# Tuning a minibinder against an SH3 domain-containing protein

Our target was an SH3 domain-containing protein from the nematode order Rhabditida, and the sequence used may represent just one of its domains.

Target sequence: MIIYSLSTATIYILLEFSLFPFSYVSPFSVLSGGYVVIHEYAPSNGAAPLVLGERVHVVDNGDPDWLHGFREHDRTERLLSFPATCVAMVQPGEQAMKILQNVAVPEIKLRLYRDQVVFAQPDSLHDGKVTVRTAHNAFAPCPLSSLALV

The site offered aromatic side chains, polar groups and charges of both signs. We began with a 93-residue minibinder.

Starting binder: MSDRRFEVRIGDNVLLAREPPSPDPATFLKILRPADEPEDSGVEIGALLVQDGRVRLLDLYSEYNDIQDALLRDGSAIAEYPLDEVSIRELEQ

Folding the sequences together gives this model.
């Protein structure tokens, strides 16, 4: 169980706000974001495409539609711009997963589509189903057999 | 102030969209809920991305699954079209 270490890392990153350039004047800068790519995107600067399941750190620039950030594994921290729609925040304890086949949840008029990225909720496995959260915060039971790691 | 507005046509489907100010010349539009009810006007229900001659409709909200199902092609999780199958027309403010 590593709940405290995740919370601590989040707090330290907020406290390191002054590491960013002064021209980036957001009063709330978060360097480490638990963001995952949910739609592929080819940055205009010629960097390699962002692919599904890839982790990125988001730097808050005050723009709700166009985010800035860098790949989690990129040690040079080369900044990219990408549409906010192409990434989603991973909440504590969630596991990003991909839908393997369409799943209907007619009770809430929801369909989960093949290749859609969803977030499996911690400790939610019951009777062969896992609760998943969509990028738009709908929650649904999903057969574990319909999920794969990204 | 100056979000440009667009009509997006794909076959028989007509969507309203807005283009947020962008640091990137790539086309990224926010799809808006149809104005069937006054309180729903301007609500974002998805996104449209134009890259490499293709149009992708992204993140259509679950309450609009019928719209997404009408636009899906062959079981894809993402509605994707060649750009020449999509009409994007700027609207007057």

At one end of the site, binder F28 lay against target D65, W66, P83 and T85, while binder R18 and K30 formed salt bridges with that same aspartate. In the middle, binder strands and a loop met target H39, Y41 and H136. At the other end, a binder helix and the following loop faced target R111 and Y113.

All structures and outcomes here were computed rather than measured, with each mutation's effect inferred from how favorably the modelled interface was rated. Every candidate was built on the best design so far, which we will call the reference.

## 1. A47G, L49Y and Q51H

The first candidate combined A47G, L49Y and Q51H, and predicted affinity decreased. All three sat on one binder strand. Glycine gave up alanine's contact with target T85. Histidine only grazed target A42, where glutamine had hydrogen-bonded to the backbone and also touched Y41. The new tyrosine stayed against target Y41 and took over the bond to A42, but that apparently did not compensate. We kept the starting design.

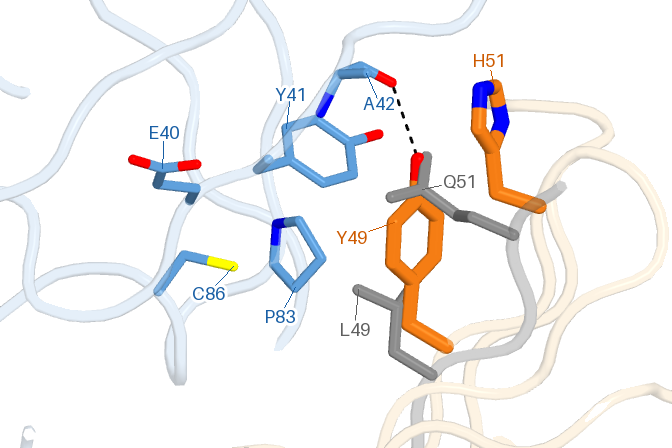
L49Y and Q51H near target Y41 and A42, with old side chains in gray, new ones in orange and target residues in blue. The close-ups each come from a single predicted structure, whose polar contacts are dashed; the discussion ignores those that don't recur across predictions.

## 2. R18Y and L72G

R18Y together with L72G was predicted to be very harmful. In the reference, the binder's strand residue R18 paired with target D65, and its loop residue L72 rested on target Y113. The candidate had no reliable docked position, so we cannot describe new contacts. Losing a charge pair at one end and a hydrophobic contact at the other is a plausible explanation.

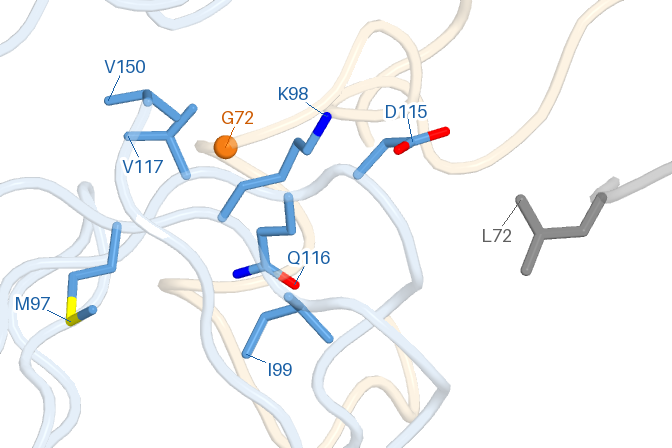
L72G overlaid on the reference pose, with target I99, D115 and Q116 among the residues drawn.

## 3. F28K and I78W

With F28K and I78W, predicted affinity decreased sharply. The binder's F28 had reached from a strand to the target patch around W66 and P83, while I78, in a loop, touched target H39. No convincing complex emerged. Lysine would be a poor substitute for a flat, nonpolar ring, though the bulky tryptophan may also have contributed.

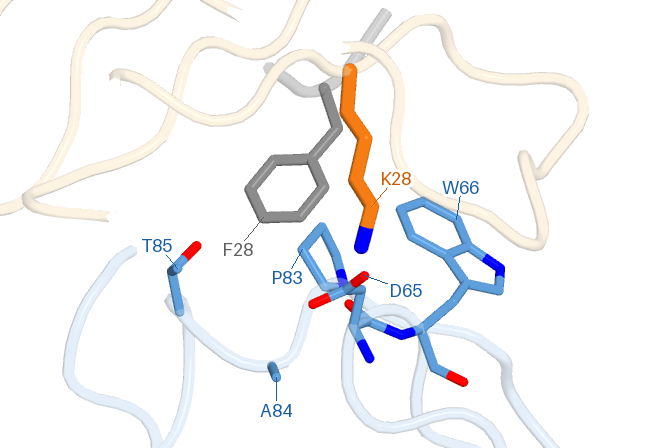
F28K beside target D65, W66, P83 and T85.

## 4. R56N, D74Y and A77V

Next came R56N, D74Y and A77V, a set predicted to be strongly harmful. On its binder strand, the shorter asparagine lost arginine's hydrogen bond to the backbone of target E40. In the binder loop, A77 had nestled against target Y113 and Q116 and made a backbone-to-backbone bond with R114; valine merely brushed target H39. Binder position 74 stayed at the fringe of target R114. The whole binder shifted, which makes the blame hard to divide.

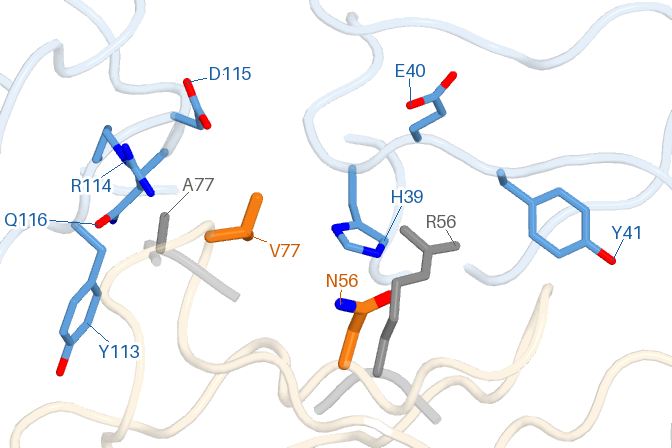
A77V and R56N with target H39, E40, Y113, R114 and Q116.

## 5. Q51I and A77W

Predicted affinity decreased for Q51I paired with A77W. Isoleucine has no polar side-chain group, and it lost the binder glutamine's contacts with target Y41 and A42. Tryptophan kept touching target Y113 and Q116 and hydrogen-bonded to H39, but the backbone bond to target R114 disappeared. Both replacements tried at binder position 77 had now lost that bond, suggesting that a small residue let the backbones approach.

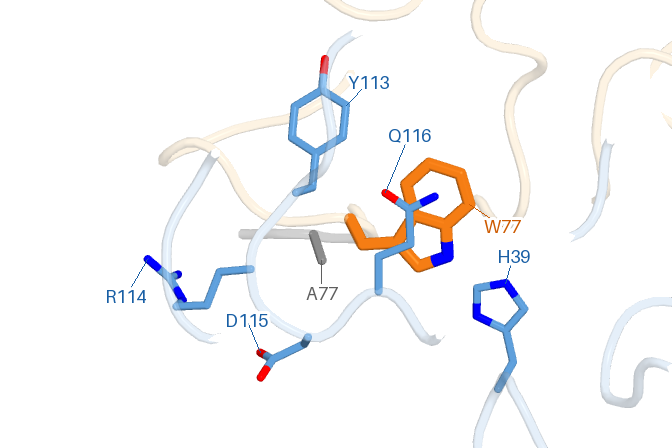
A77W among target H39, Y113, R114 and Q116.

## 6. L58H

The single mutation L58H was predicted to be helpful. On a binder strand, leucine had lain against target H39 and T85. Histidine preserved both contacts and added a hydrogen bond to T85, although binder R56 lost its bond to target E40. A ring that could both pack and hydrogen-bond probably suited these polar neighbors better than a purely greasy side chain. This candidate became the reference.

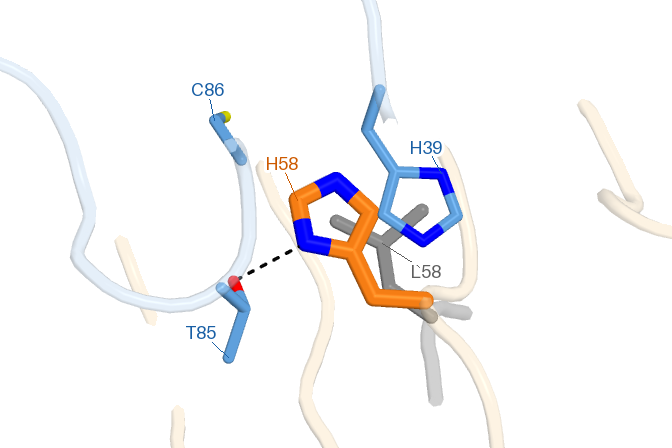
L58H next to target H39, T85 and C86.

## 7. A26L and I78K

Predicted affinity increased with A26L and I78K, both in binder loops. Alanine had only skimmed target Y41 and W66, and leucine made no lasting contact. I78 had no consistent partner in the reference, whereas lysine lay against target D115. Opposite charges may have helped, though no salt bridge appeared. Binder T27 also met target W66, and binder R56 regained its bond to target E40. Neither mutation was tested alone, and both were carried forward.

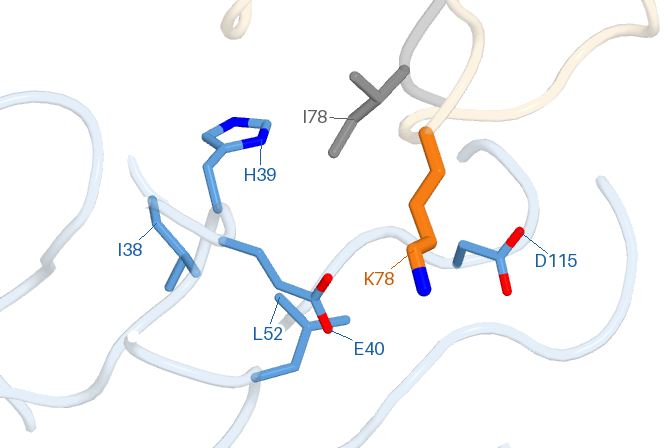
I78K near target H39, L52 and D115.

## 8. F28R

F28R on its own brought a large decrease in predicted affinity. The binder's phenylalanine had covered target D65, W66, P83 and T85; with arginine, the binder could not be placed with confidence. You might expect a positive charge to do well near an aspartate and a tryptophan. The result instead suggests that this patch depended on the shape and nonpolar face of the ring.

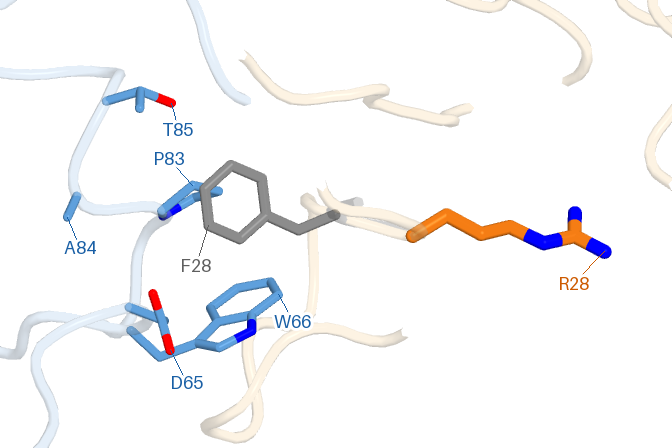
F28R overlaid on the reference pose, beside target D65, W66, P83 and T85.

## 9. K30A, Q68D and D74E

The combination of K30A, Q68D and D74E was predicted to be harmless, leaving things about level. Alanine removed the binder's K30 salt bridge to target D65, and glutamate lost the backbone bond from binder position 74 to target R114. On the binder helix, aspartate touched target Y113 as glutamine had. The lost contacts may have been dispensable, or offset by others, such as a new bond from binder D24 to the backbone of target S44. The reference stayed unchanged.

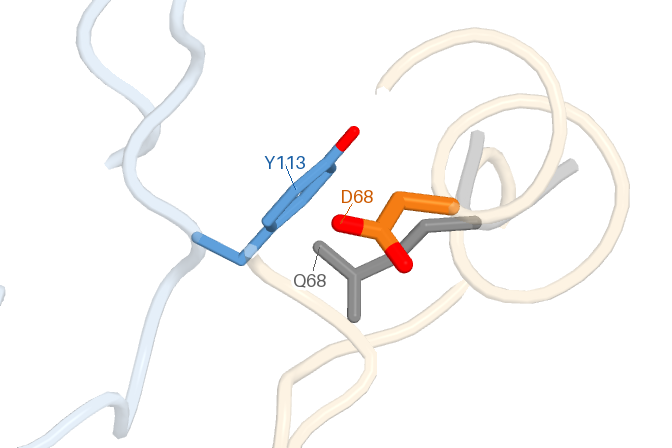
Q68D against target Y113.

## 10. F28A and L72A

Trimming two binder side chains with F28A and L72A was predicted to be harmful. Of phenylalanine's partners, A28 retained only target P83, and A72 no longer reached target Y113. Elsewhere, the salt bridge between binder R18 and target D65 vanished. Less hydrophobic coverage of the target's aromatic rings is the likely cause, but we cannot separate the two mutations.

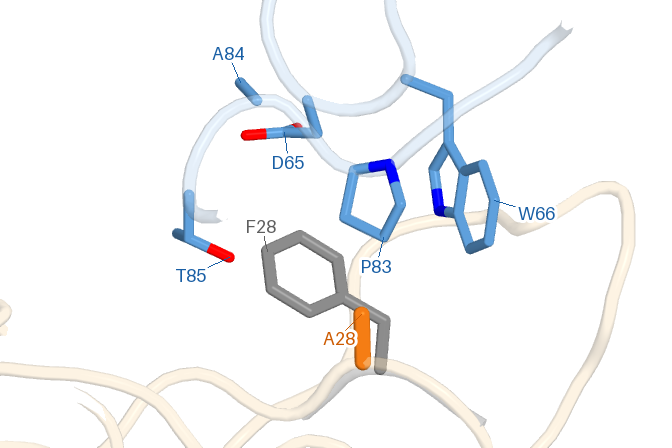
F28A facing target D65, W66, P83 and T85.

## 11. Q68L

For Q68L alone, predicted affinity decreased. Leucine on the binder helix touched target Y113 just as glutamine had, so the local contacts do not explain the result. Farther away, binder R18 and R56 lost their links to target D65 and E40. Since aspartate had been tolerated here alongside other mutations, the position may prefer a polar residue.

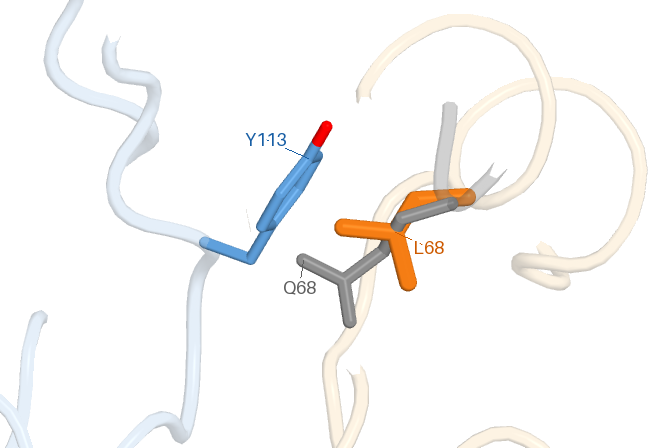
Q68L alongside target Y113.

## 12. F28H, H58N and K78H

Together, F28H, H58N and K78H were predicted to be very harmful. Binder H28 still touched target W66 and P83 and hydrogen-bonded to T85, but left D65. Binder N58 kept the bond to target T85 and the contact with H39, while losing the packing on T85. Binder H78 gained hydrogen bonds to target H39 and the D115 backbone. Poorer packing, and the loss of binder R18's salt bridge, may have outweighed the new bonds.

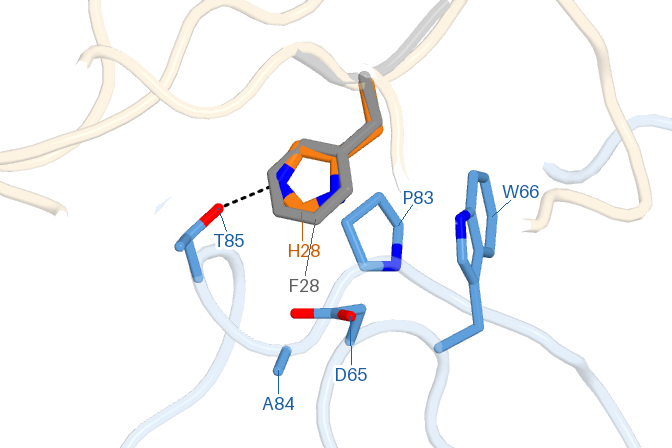
F28H with target D65, W66, P83 and T85.

## 13. H58R and G75D

Predicted affinity decreased steeply with H58R and G75D. Binder H58 had fitted against target H39 and T85, and the backbone of binder G75 had hydrogen-bonded to target N102. The candidate yielded no trustworthy arrangement. Arginine may have been too long for histidine's place, or aspartate may have strained a loop that relied on glycine's flexibility.

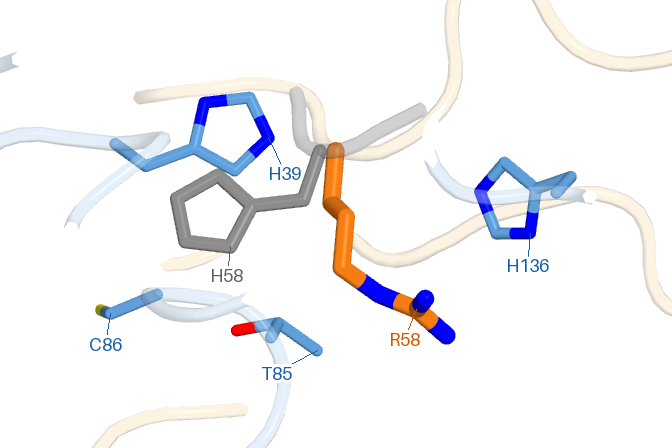
H58R near target H39, T85 and H136.

## 14. P20R, S22L and D59I

The loop mutations P20R, S22L and D59I were predicted to be severely harmful. In the reference, binder P20 touched target D65, binder S22 hydrogen-bonded to target W66, and binder D59 bonded to target H39 and H136. The candidate's placement was too uncertain to read contacts from. Leucine and isoleucine cannot make side-chain hydrogen bonds, and removing proline may have loosened its loop; any of these could have mattered.

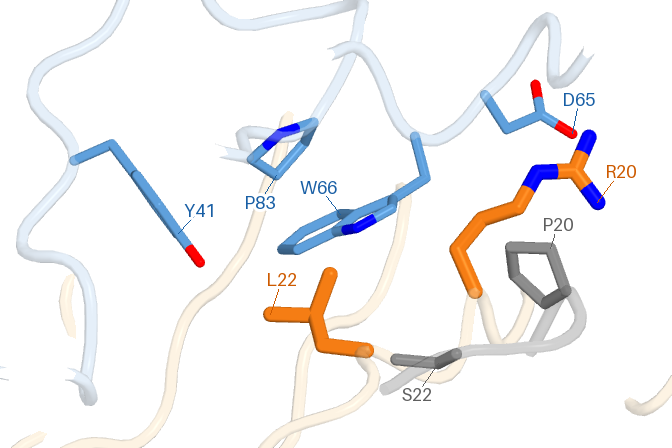
S22L and P20R around target D65 and W66.

## 15. P21E, D59E and Y61T

Another set of loop mutations, P21E, D59E and Y61T, was predicted to be helpful. Binder E59 kept aspartate's hydrogen bond to target H39 and its backbone bond to H136, and now packed against H39 and Q116 rather than H136. Threonine maintained tyrosine's contact with target H136, while binder position 21 remained peripheral. Glutamate's extra reach was a plausible source of the gain. All three mutations entered the reference.

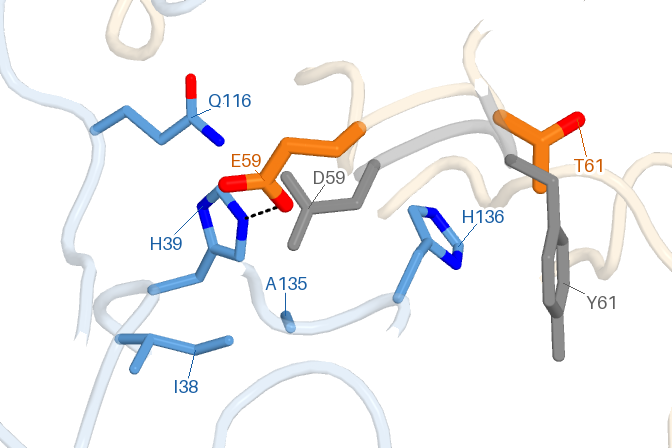
D59E and Y61T with target H39, Q116 and H136.

## 16. E59D

Reversing one of them with E59D produced a large decrease in predicted affinity. With the same charge but one less methylene, the binder's aspartate made only glancing contact with target H39 and H136, losing the hydrogen bonds and the packing on Q116. Aspartate had made those bonds in earlier designs, so the need for length apparently depended on having binder E21, T61 or both. We kept glutamate.

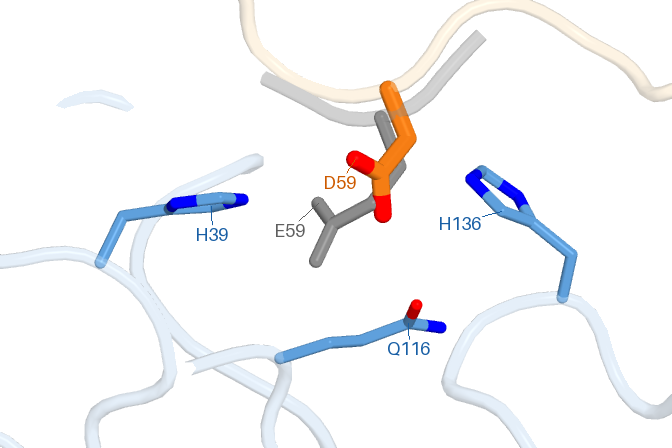
E59D beside target H39, Q116 and H136.

## 17. S22L, H58S and S76W

S22L, H58S and S76W were predicted to be highly harmful as a group. Binder S22 had touched target W66, binder H58 had engaged target H39 and T85, and binder S76 had hydrogen-bonded to target D115. No dependable complex was obtained. Serine would leave much of histidine's space empty, while leucine and tryptophan might crowd loops that had held small polar residues.

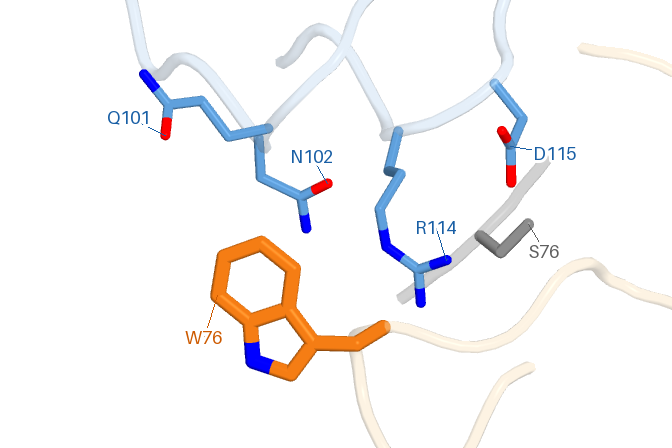
S76W overlaid on the reference pose, near target N102, R114 and D115.

## The resulting design and what the target asks for

The best design overall was candidate 15, carrying P21E, A26L, L58H, D59E, Y61T and I78K. Its interface was modelled with confidence, and its predicted affinity was far above that of the start.

Final binder: MSDRRFEVRIGDNVLLAREPESPDPLTFLKILRPADEPEDSGVEIGALLVQDGRVRLHELTSEYNDIQDALLRDGSAKAEYPLDEVSIRELEQ

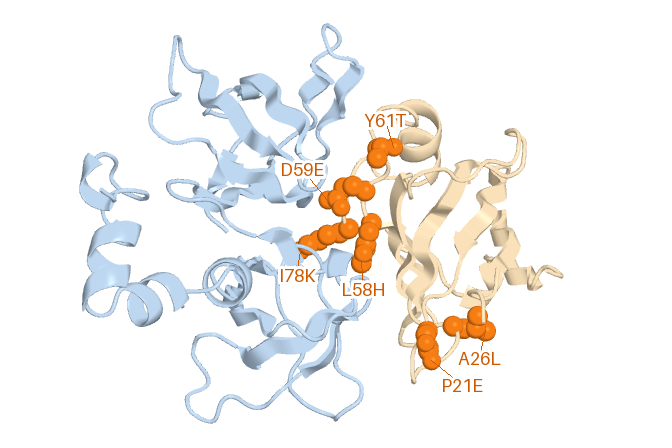
The final complex, with the target in pale blue, the binder in pale orange and side chains that differ from the start as orange spheres.

So what did the predictions favor? The clearest support, from single mutations, was for three binder residues: phenylalanine at 28 over target W66 and P83, histidine at 58 to pack and hydrogen-bond at target T85, and, in the final setting, glutamate at 59 to reach target H39 and Q116. Glutamine also beat leucine at binder position 68.

More tentatively, the predictions favored binder R18 opposite target D65, binder Q51 at the backbone of target A42, binder L72 on target Y113, and binder K78 beside target D115. Small residues at binder positions 75 to 77 appeared to suit the hydrogen bonds to target N102, R114 and D115. Binder D66 and D69 formed salt bridges with target R111 but were never varied.

The predictions argued against a positive charge at binder position 28, a shortened acid at 59, and probably extra bulk at 22 or 77. Above all, they favored side chains that preserved close packing while meeting the target's polar groups, and gave little reward for added bulk or new hydrogen bonds when existing contacts were lost.